Scientist: The target is an Ig-like C2-type domain of human immunoglobulin superfamily member 3: PVTKLQVSKSKRTLTLVENKPIQLNCSVKSQTSQNSHFAVLWYVHKPSDADGKLILKTTHNSAFEYGTYAEEEGLRARLQFERHVSGGLFSLTVQRAEVSDSGSYYCHVEEWLLSPNYAWYKLAEEVS

The starting minibinder is: SDNSLIVKIKKGGIVMERYDDGDFNLYLYNAKTNSLKFIGEGKAKSEEEAEKIVKESDDLALKLKKQQ

The predicted pose of the binder on its target:
Amino acid sequence: PVTKLQVSKSKRTLTLVENKPIQLNCSVKSQTSQNSHFAVLWYVHKPSDADGKLILKTTHNSAFEYGTYAEEEGLRARLQFERHVSGGLFSLTVQRAEVSDSGSYYCHVEEWLLSPNYAWYKLAEEVS
Amino acid sequence: SDNSLIVKIKKGGIVMERYDDGDFNLYLYNAKTNSLKFIGEGKAKSEEEAEKIVKESDDLALKLKKQQ
């Protein structure tokens, strides 16, 4: 709660020297159930592109799927994802930043629940 | 999007951290110590204004480096 209030004055523009990590944070504001599972999708938008490109998706089943951006830019070995134990906080680190990593980064979070009859269904989505 | 973080990667020089209310901090990167030295703060209401400030600060830093 206090951490979310402090993060509401979040960094809008970050200039970094190359070879330093880009630290990205994404959080959910609330969840429907204690048993909710989250899928997290990370994007980067380049000024020349109409839409953002997917970097990484972690599914509600905890699988990792690399996006076309990560494949095209050879990022796999430089990405680290972390799901924090409480508070619905997700982090993505792009290690050893390169000038070509410049862009606008954002995340999309999906909330999923396994029903009593073992079917998954999506409850909510957030962009953050 | 309002929720995105604009990331700009540079080889060195002036570094800015700018927040969603327009406040910013400026730092000078020292490659020999791999450290940042705070050199100023202010407010920039737009990305264009922020970019101008960084450019001007880079130019000044370069001129001071050429003193000798």

Colleague: All structures and effects on binding here are computed predictions, not measurements.

Scientist: What does Y29F do in the binder's third strand?

Colleague: It is predicted to be harmless, with no real gain, so the baseline stays. Either ring rests against target V17, which suggests that the tyrosine hydroxyl adds little.

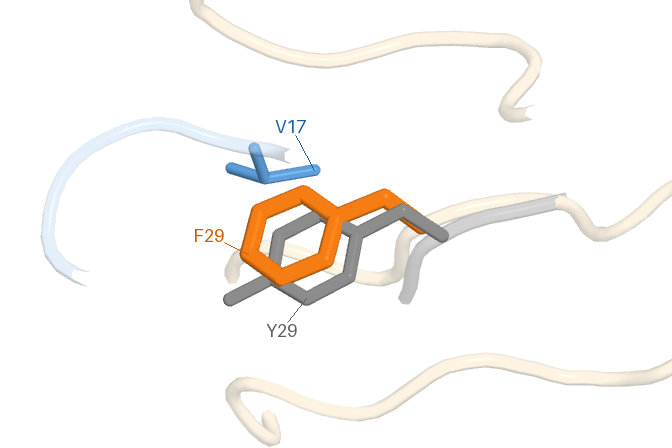
Y29F beside target V17, with the old side chain gray, the new one orange and the target blue. In every panel, a dashed line is a polar contact in that particular model; a bond that most other predictions lack is treated as absent in the text.

Scientist: How about L5T with V7R, in the first strand?

Colleague: The pair is computed to be unfavorable and is dropped. In the baseline, binder L5 lies against target residues K11 through L14, and binder V7 against target I22 and Y105. The mutant cannot be placed reliably. Polar side chains may suit these partly hydrophobic surroundings poorly, though neither replacement can be blamed alone.

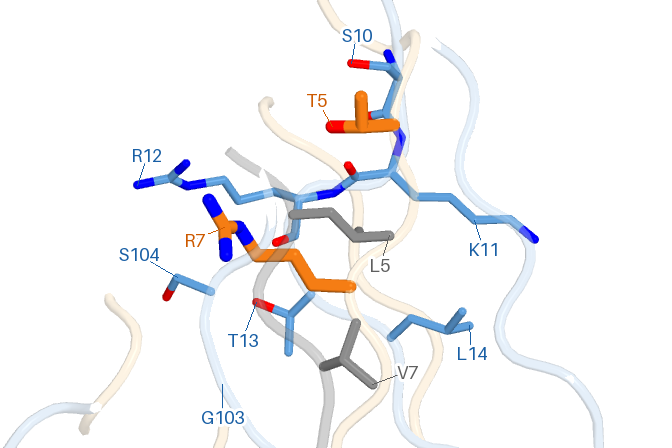
L5T and V7R laid onto the earlier pose, with target S10 through L14, G103 and S104.

Scientist: And L5V on its own?

Colleague: That is a predicted gain, and it becomes the baseline. Valine keeps the backbone hydrogen bond to target Y105 and the contacts with target K11 and L14, while trading R12 and T13 for L24. Elsewhere, binder V15 meets target L16, and binder N3 loses its hydrogen bond to target V127. The shorter, beta-branched side chain favors strand geometry and may fit more comfortably here.

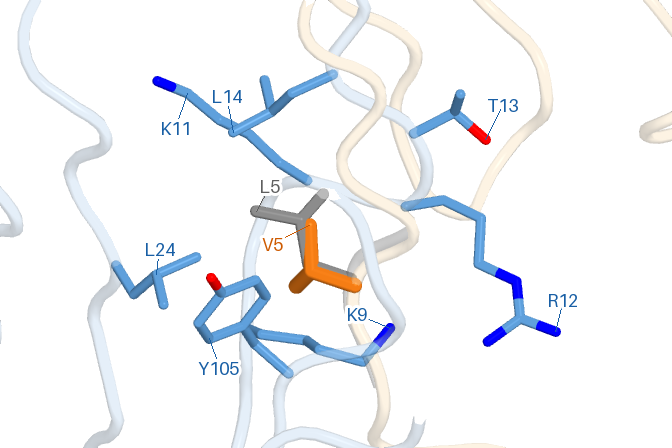
L5V among target residues including K11, L14, L24 and Y105.

Scientist: What happens with E17Q, in the second strand?

Colleague: It is predicted to diminish binding, so glutamate stays. Binder E17 forms a salt bridge with target K11 and touches target L14, whereas the mutant has no dependable pose. Glutamine is about the same size but neutral, so the negative charge probably matters.

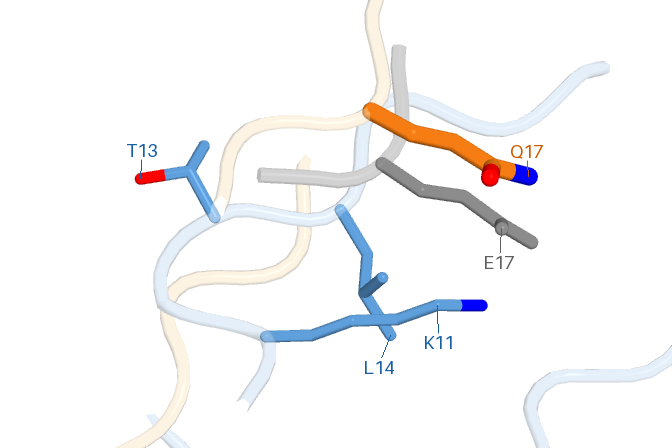
E17Q with target K11, T13 and L14.

Scientist: Back in the first strand, what about V7H?

Colleague: The predicted effect is negative, and the baseline stands. Valine sits against target I22 and Y105, with a backbone hydrogen bond to target G103. With histidine, the binder docks differently and this position has no consistent partner. A larger, polar ring seems ill suited to that hydrophobic spot.

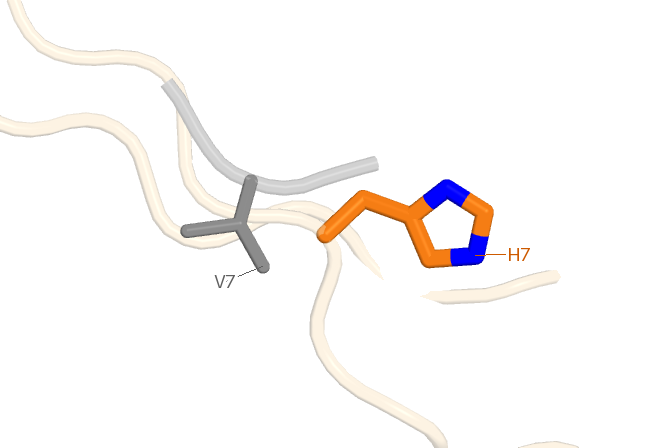
V7H with the old binder laid onto the new pose and no target residue near enough to draw.

Scientist: Suppose M16Y in the second strand comes with V54S in the helix.

Colleague: Together they are computed to be neutral, and neither is kept. Tyrosine preserves the backbone pairing with target T15 and adds packing against T13 and T15, while serine gives up valine's faint touch on T15. Other contacts come and go, including the loss of binder V5's contact with target L14. Position 16 may be tolerant because it pairs through its backbone.

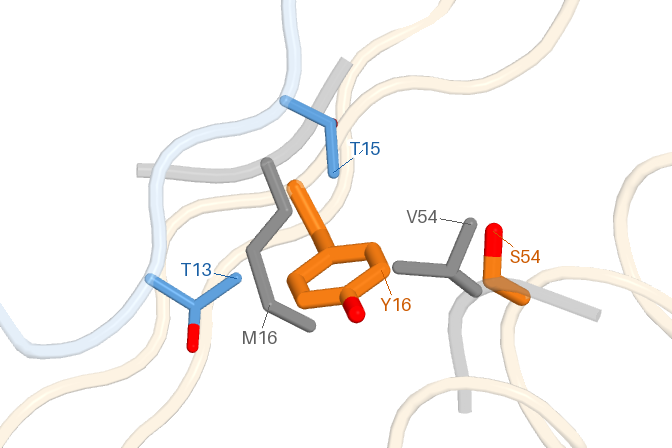
M16Y and V54S with target T13 and T15.

Scientist: How does R18P fare in the second strand?

Colleague: It brings a large predicted loss and is rejected. Binder R18 pairs its backbone with target R12 and T13 and leans on T13, but the mutant finds no reliable placement. Proline lacks the amide hydrogen used in strand pairing, although losing the arginine side chain could itself be the problem.

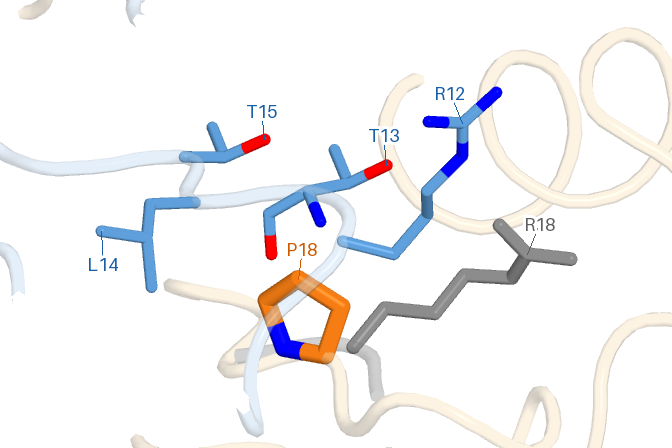
R18P laid onto the earlier pose, beside target R12 through T15.

Scientist: What of V5M and V7T together in the first strand?

Colleague: They are predicted to be harmful, so both valines remain. The binder shifts to another pose and loses these positions' backbone bonds to target Y105 and G103. Methionine now touches target L114, and threonine has no stable contact. Extra length at position 5, polarity at position 7, or both could be responsible.

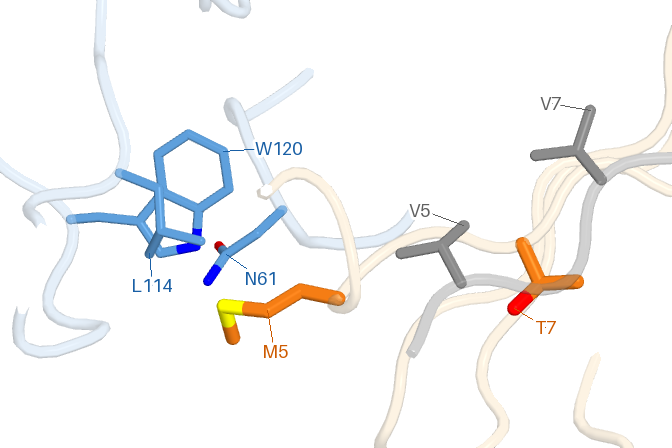
V5M and V7T with the old binder laid onto the new pose, showing target N61, L114 and W120.

Scientist: Farther along that strand, what do K8Q and I9W do?

Colleague: This mutant is computed to be strongly unfavorable and is discarded. Binder K8 pairs its backbone with target L14 and L16, and binder I9 nestles among target L16, E18, I22, A97, E98 and V99. With both replaced, no trustworthy pose emerges. Tryptophan may be too bulky for that pocket, but its effect cannot be separated from glutamine's.

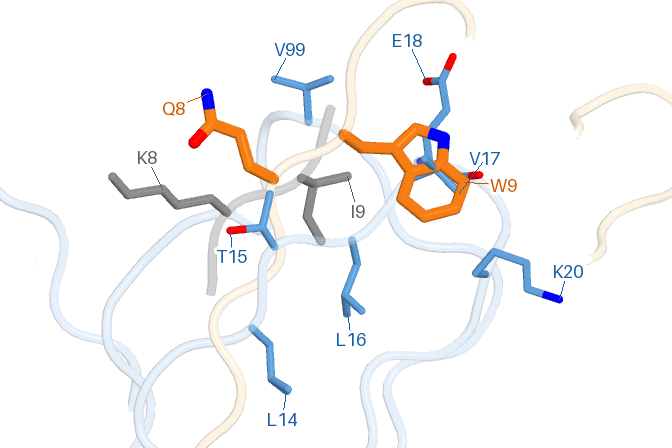
K8Q and I9W laid onto the earlier pose, with target L14 through E18, K20 and V99.

Scientist: What is the call on R18S?

Colleague: It is predicted to diminish binding sharply, so arginine stays. The pose becomes uncertain, and with it the pairing to target R12 and T13. Serine has the amide hydrogen that proline lacks, so the two mutants together suggest that the arginine side chain matters, perhaps by covering target T13 or steadying the binder's strand.

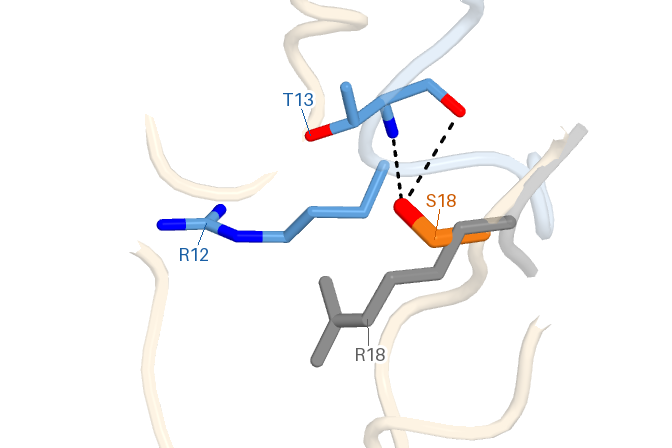
R18S with target R12 and T13.

Scientist: And Y29L, in the third strand?

Colleague: The predicted effect is strongly positive, and this mutant is the new baseline. Tyrosine touches target V17 and K20 in the preceding baseline, while leucine touches only K20. Binder K11 also loses packing against target E18, as does binder R18 against target T13. A smaller aliphatic side chain may fit better than either aromatic ring, but the contacts do not explain so large a gain.

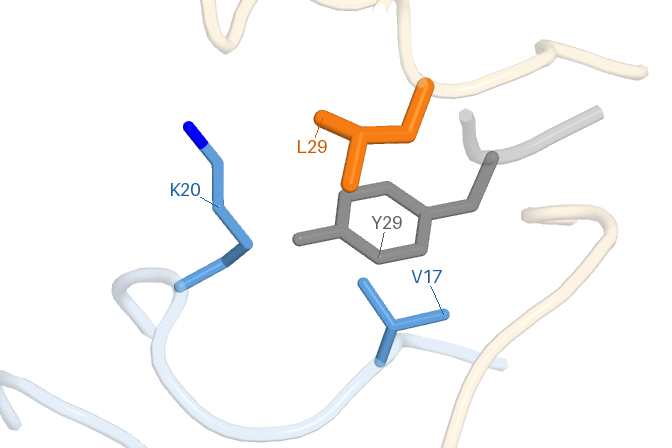
Y29L with target V17 and K20.

Scientist: What does I9V do in the first strand?

Colleague: It gives a predicted loss, so isoleucine is retained. Valine still reaches target E18, A97, E98 and V99 and keeps the hydrogen bond to target S102, but it no longer touches L16 or I22. Isoleucine's extra carbon appears to fill the hydrophobic side of this pocket.

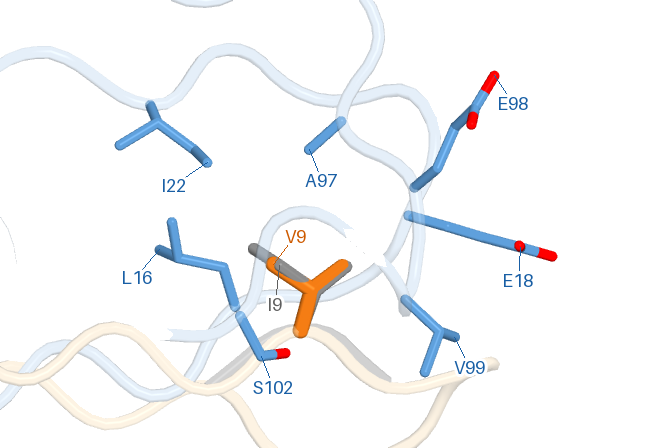
I9V among target L16, E18, I22, A97, E98, V99 and S102.

Scientist: How about D20F, in the loop after the second strand?

Colleague: That is predicted to be very harmful and is not carried forward. Aspartate lies against target S10 and pairs with it through the backbone, whereas phenylalanine rests on target R12. Among other shifts, binder Y19 loses target S10, and binder N34 loses its hydrogen bond to target K20. The bulky ring may disturb the turn, and new packing elsewhere apparently does not compensate.

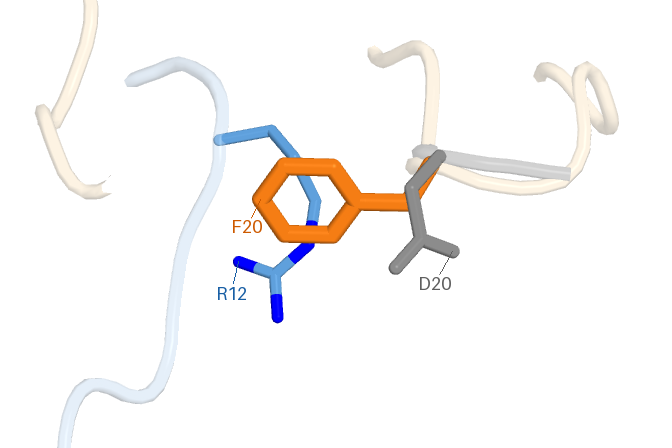
D20F with the old binder laid onto the new pose, beside target R12.

Scientist: What if G13I, in a loop, is combined with N34D, in the fourth strand?

Colleague: The combination is predicted to boost binding, and both replacements join the baseline. At binder position 34, a backbone hydrogen bond to target K20 gives way to a salt bridge with that lysine. Position 13 only grazes target V17 before and after, while binder L29 gains contact with V17 and binder V15 loses it. The new charge pair is a plausible cause, though neither replacement is tested alone.

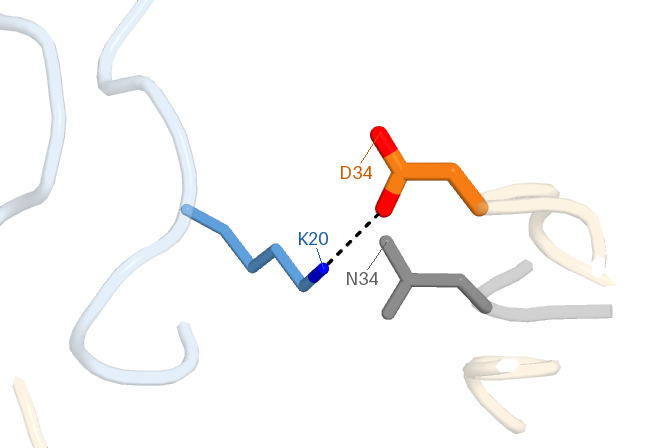
N34D with target K20.

Scientist: What about V5I in the first strand, with G12L in the following loop?

Colleague: The predicted effect is strongly negative, and the baseline is unchanged. Binder V5 touches target L14 and pairs with target Y105, while binder G12 just brushes target V17. The mutant has no convincing docked arrangement. Isoleucine might crowd position 5, or the loop might need glycine's flexibility, and this pair cannot distinguish the two.

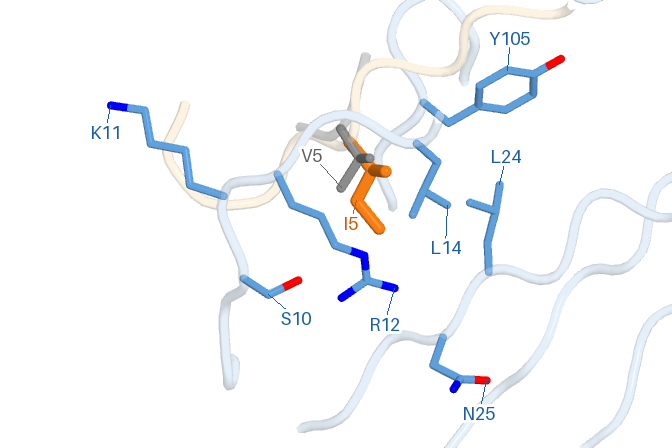
V5I among target residues including K11, L14, L24 and Y105.

Scientist: How does I14V do in the second strand?

Colleague: It is computed to make little difference, so isoleucine stays. Both side chains only skim target T15 and V17, which may be why one carbon hardly matters here. Binder K8 picks up a contact with target T15, without evident benefit.

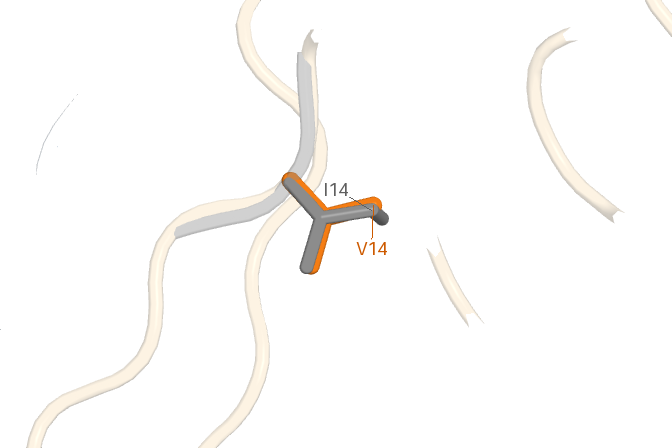
I14V, with no target residue close enough to draw.

Scientist: And D23H, in the third strand?

Colleague: It is predicted to be harmless but no improvement, and it is not adopted. Aspartate forms a salt bridge with target K9, while histidine makes no lasting target contact. That bridge seems dispensable, possibly because binder D21 also pairs with target K9.

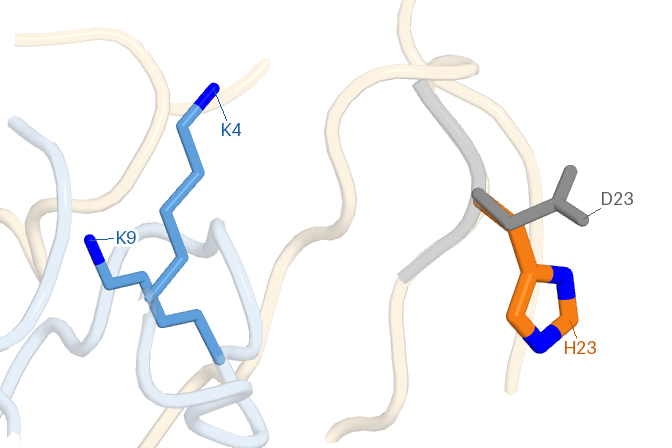
D23H with target K4 and K9.

Scientist: What does E17D do in the second strand?

Colleague: The predicted effect is neutral, so the baseline keeps glutamate. Aspartate still touches target L14, but its salt bridge goes to target R12 instead of K11. Binder V5 gains contact with target R12, and binder D20 gains a backbone bond to target K11. Set beside E17Q, this suggests that charge matters more than length here.

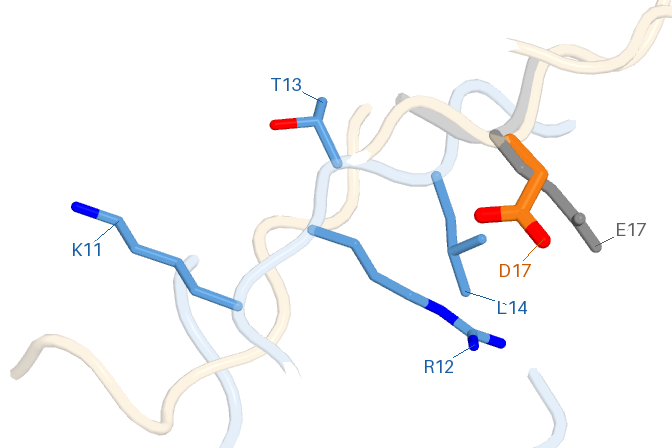
E17D with target K11, R12, T13 and L14.

Scientist: Which design comes out best overall?

Colleague: The one carrying L5V, G13I, Y29L and N34D, which shows a large predicted gain over the start and has a confidently modelled interface: SDNSVIVKIKKGIIVMERYDDGDFNLYLLNAKTDSLKFIGEGKAKSEEEAEKIVKESDDLALKLKKQQ

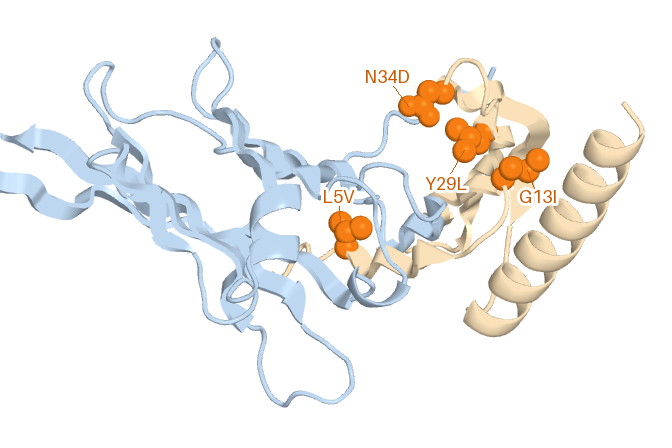
The whole final complex, with the target pale blue, the binder pale orange and the side chains that differ from the start as orange spheres.

Scientist: So what does this target want from a binder?

Colleague: The predictions favor strand pairing through the backbone. Binder I6, K8 and K10 pair along target R12 to E18, binder V5 and V7 pair with target Y105 and G103, and binder M16, R18 and D20 pair along target S10 to T15.

On that framework, they favor closely sized hydrophobic side chains: valine at binder positions 5 and 7, isoleucine at 9 to reach target L16 and I22, and leucine over an aromatic ring at 29. They also favor an acid at binder position 17 near target K11 and R12, arginine at 18 and aspartate at 20. Aspartate at 34, facing target K20, is favored in combination with isoleucine at 13. Binder positions 14, 16, 23 and 54 tolerate the replacements tried.

The predictions argue against neutralizing binder position 17, shortening 9, or placing histidine at 7, proline or serine at 18, or phenylalanine at 20. Other polar or bulkier residues at 5, 7 and 9, and leucine in place of glycine at 12, also look risky, though that evidence comes mainly from paired replacements.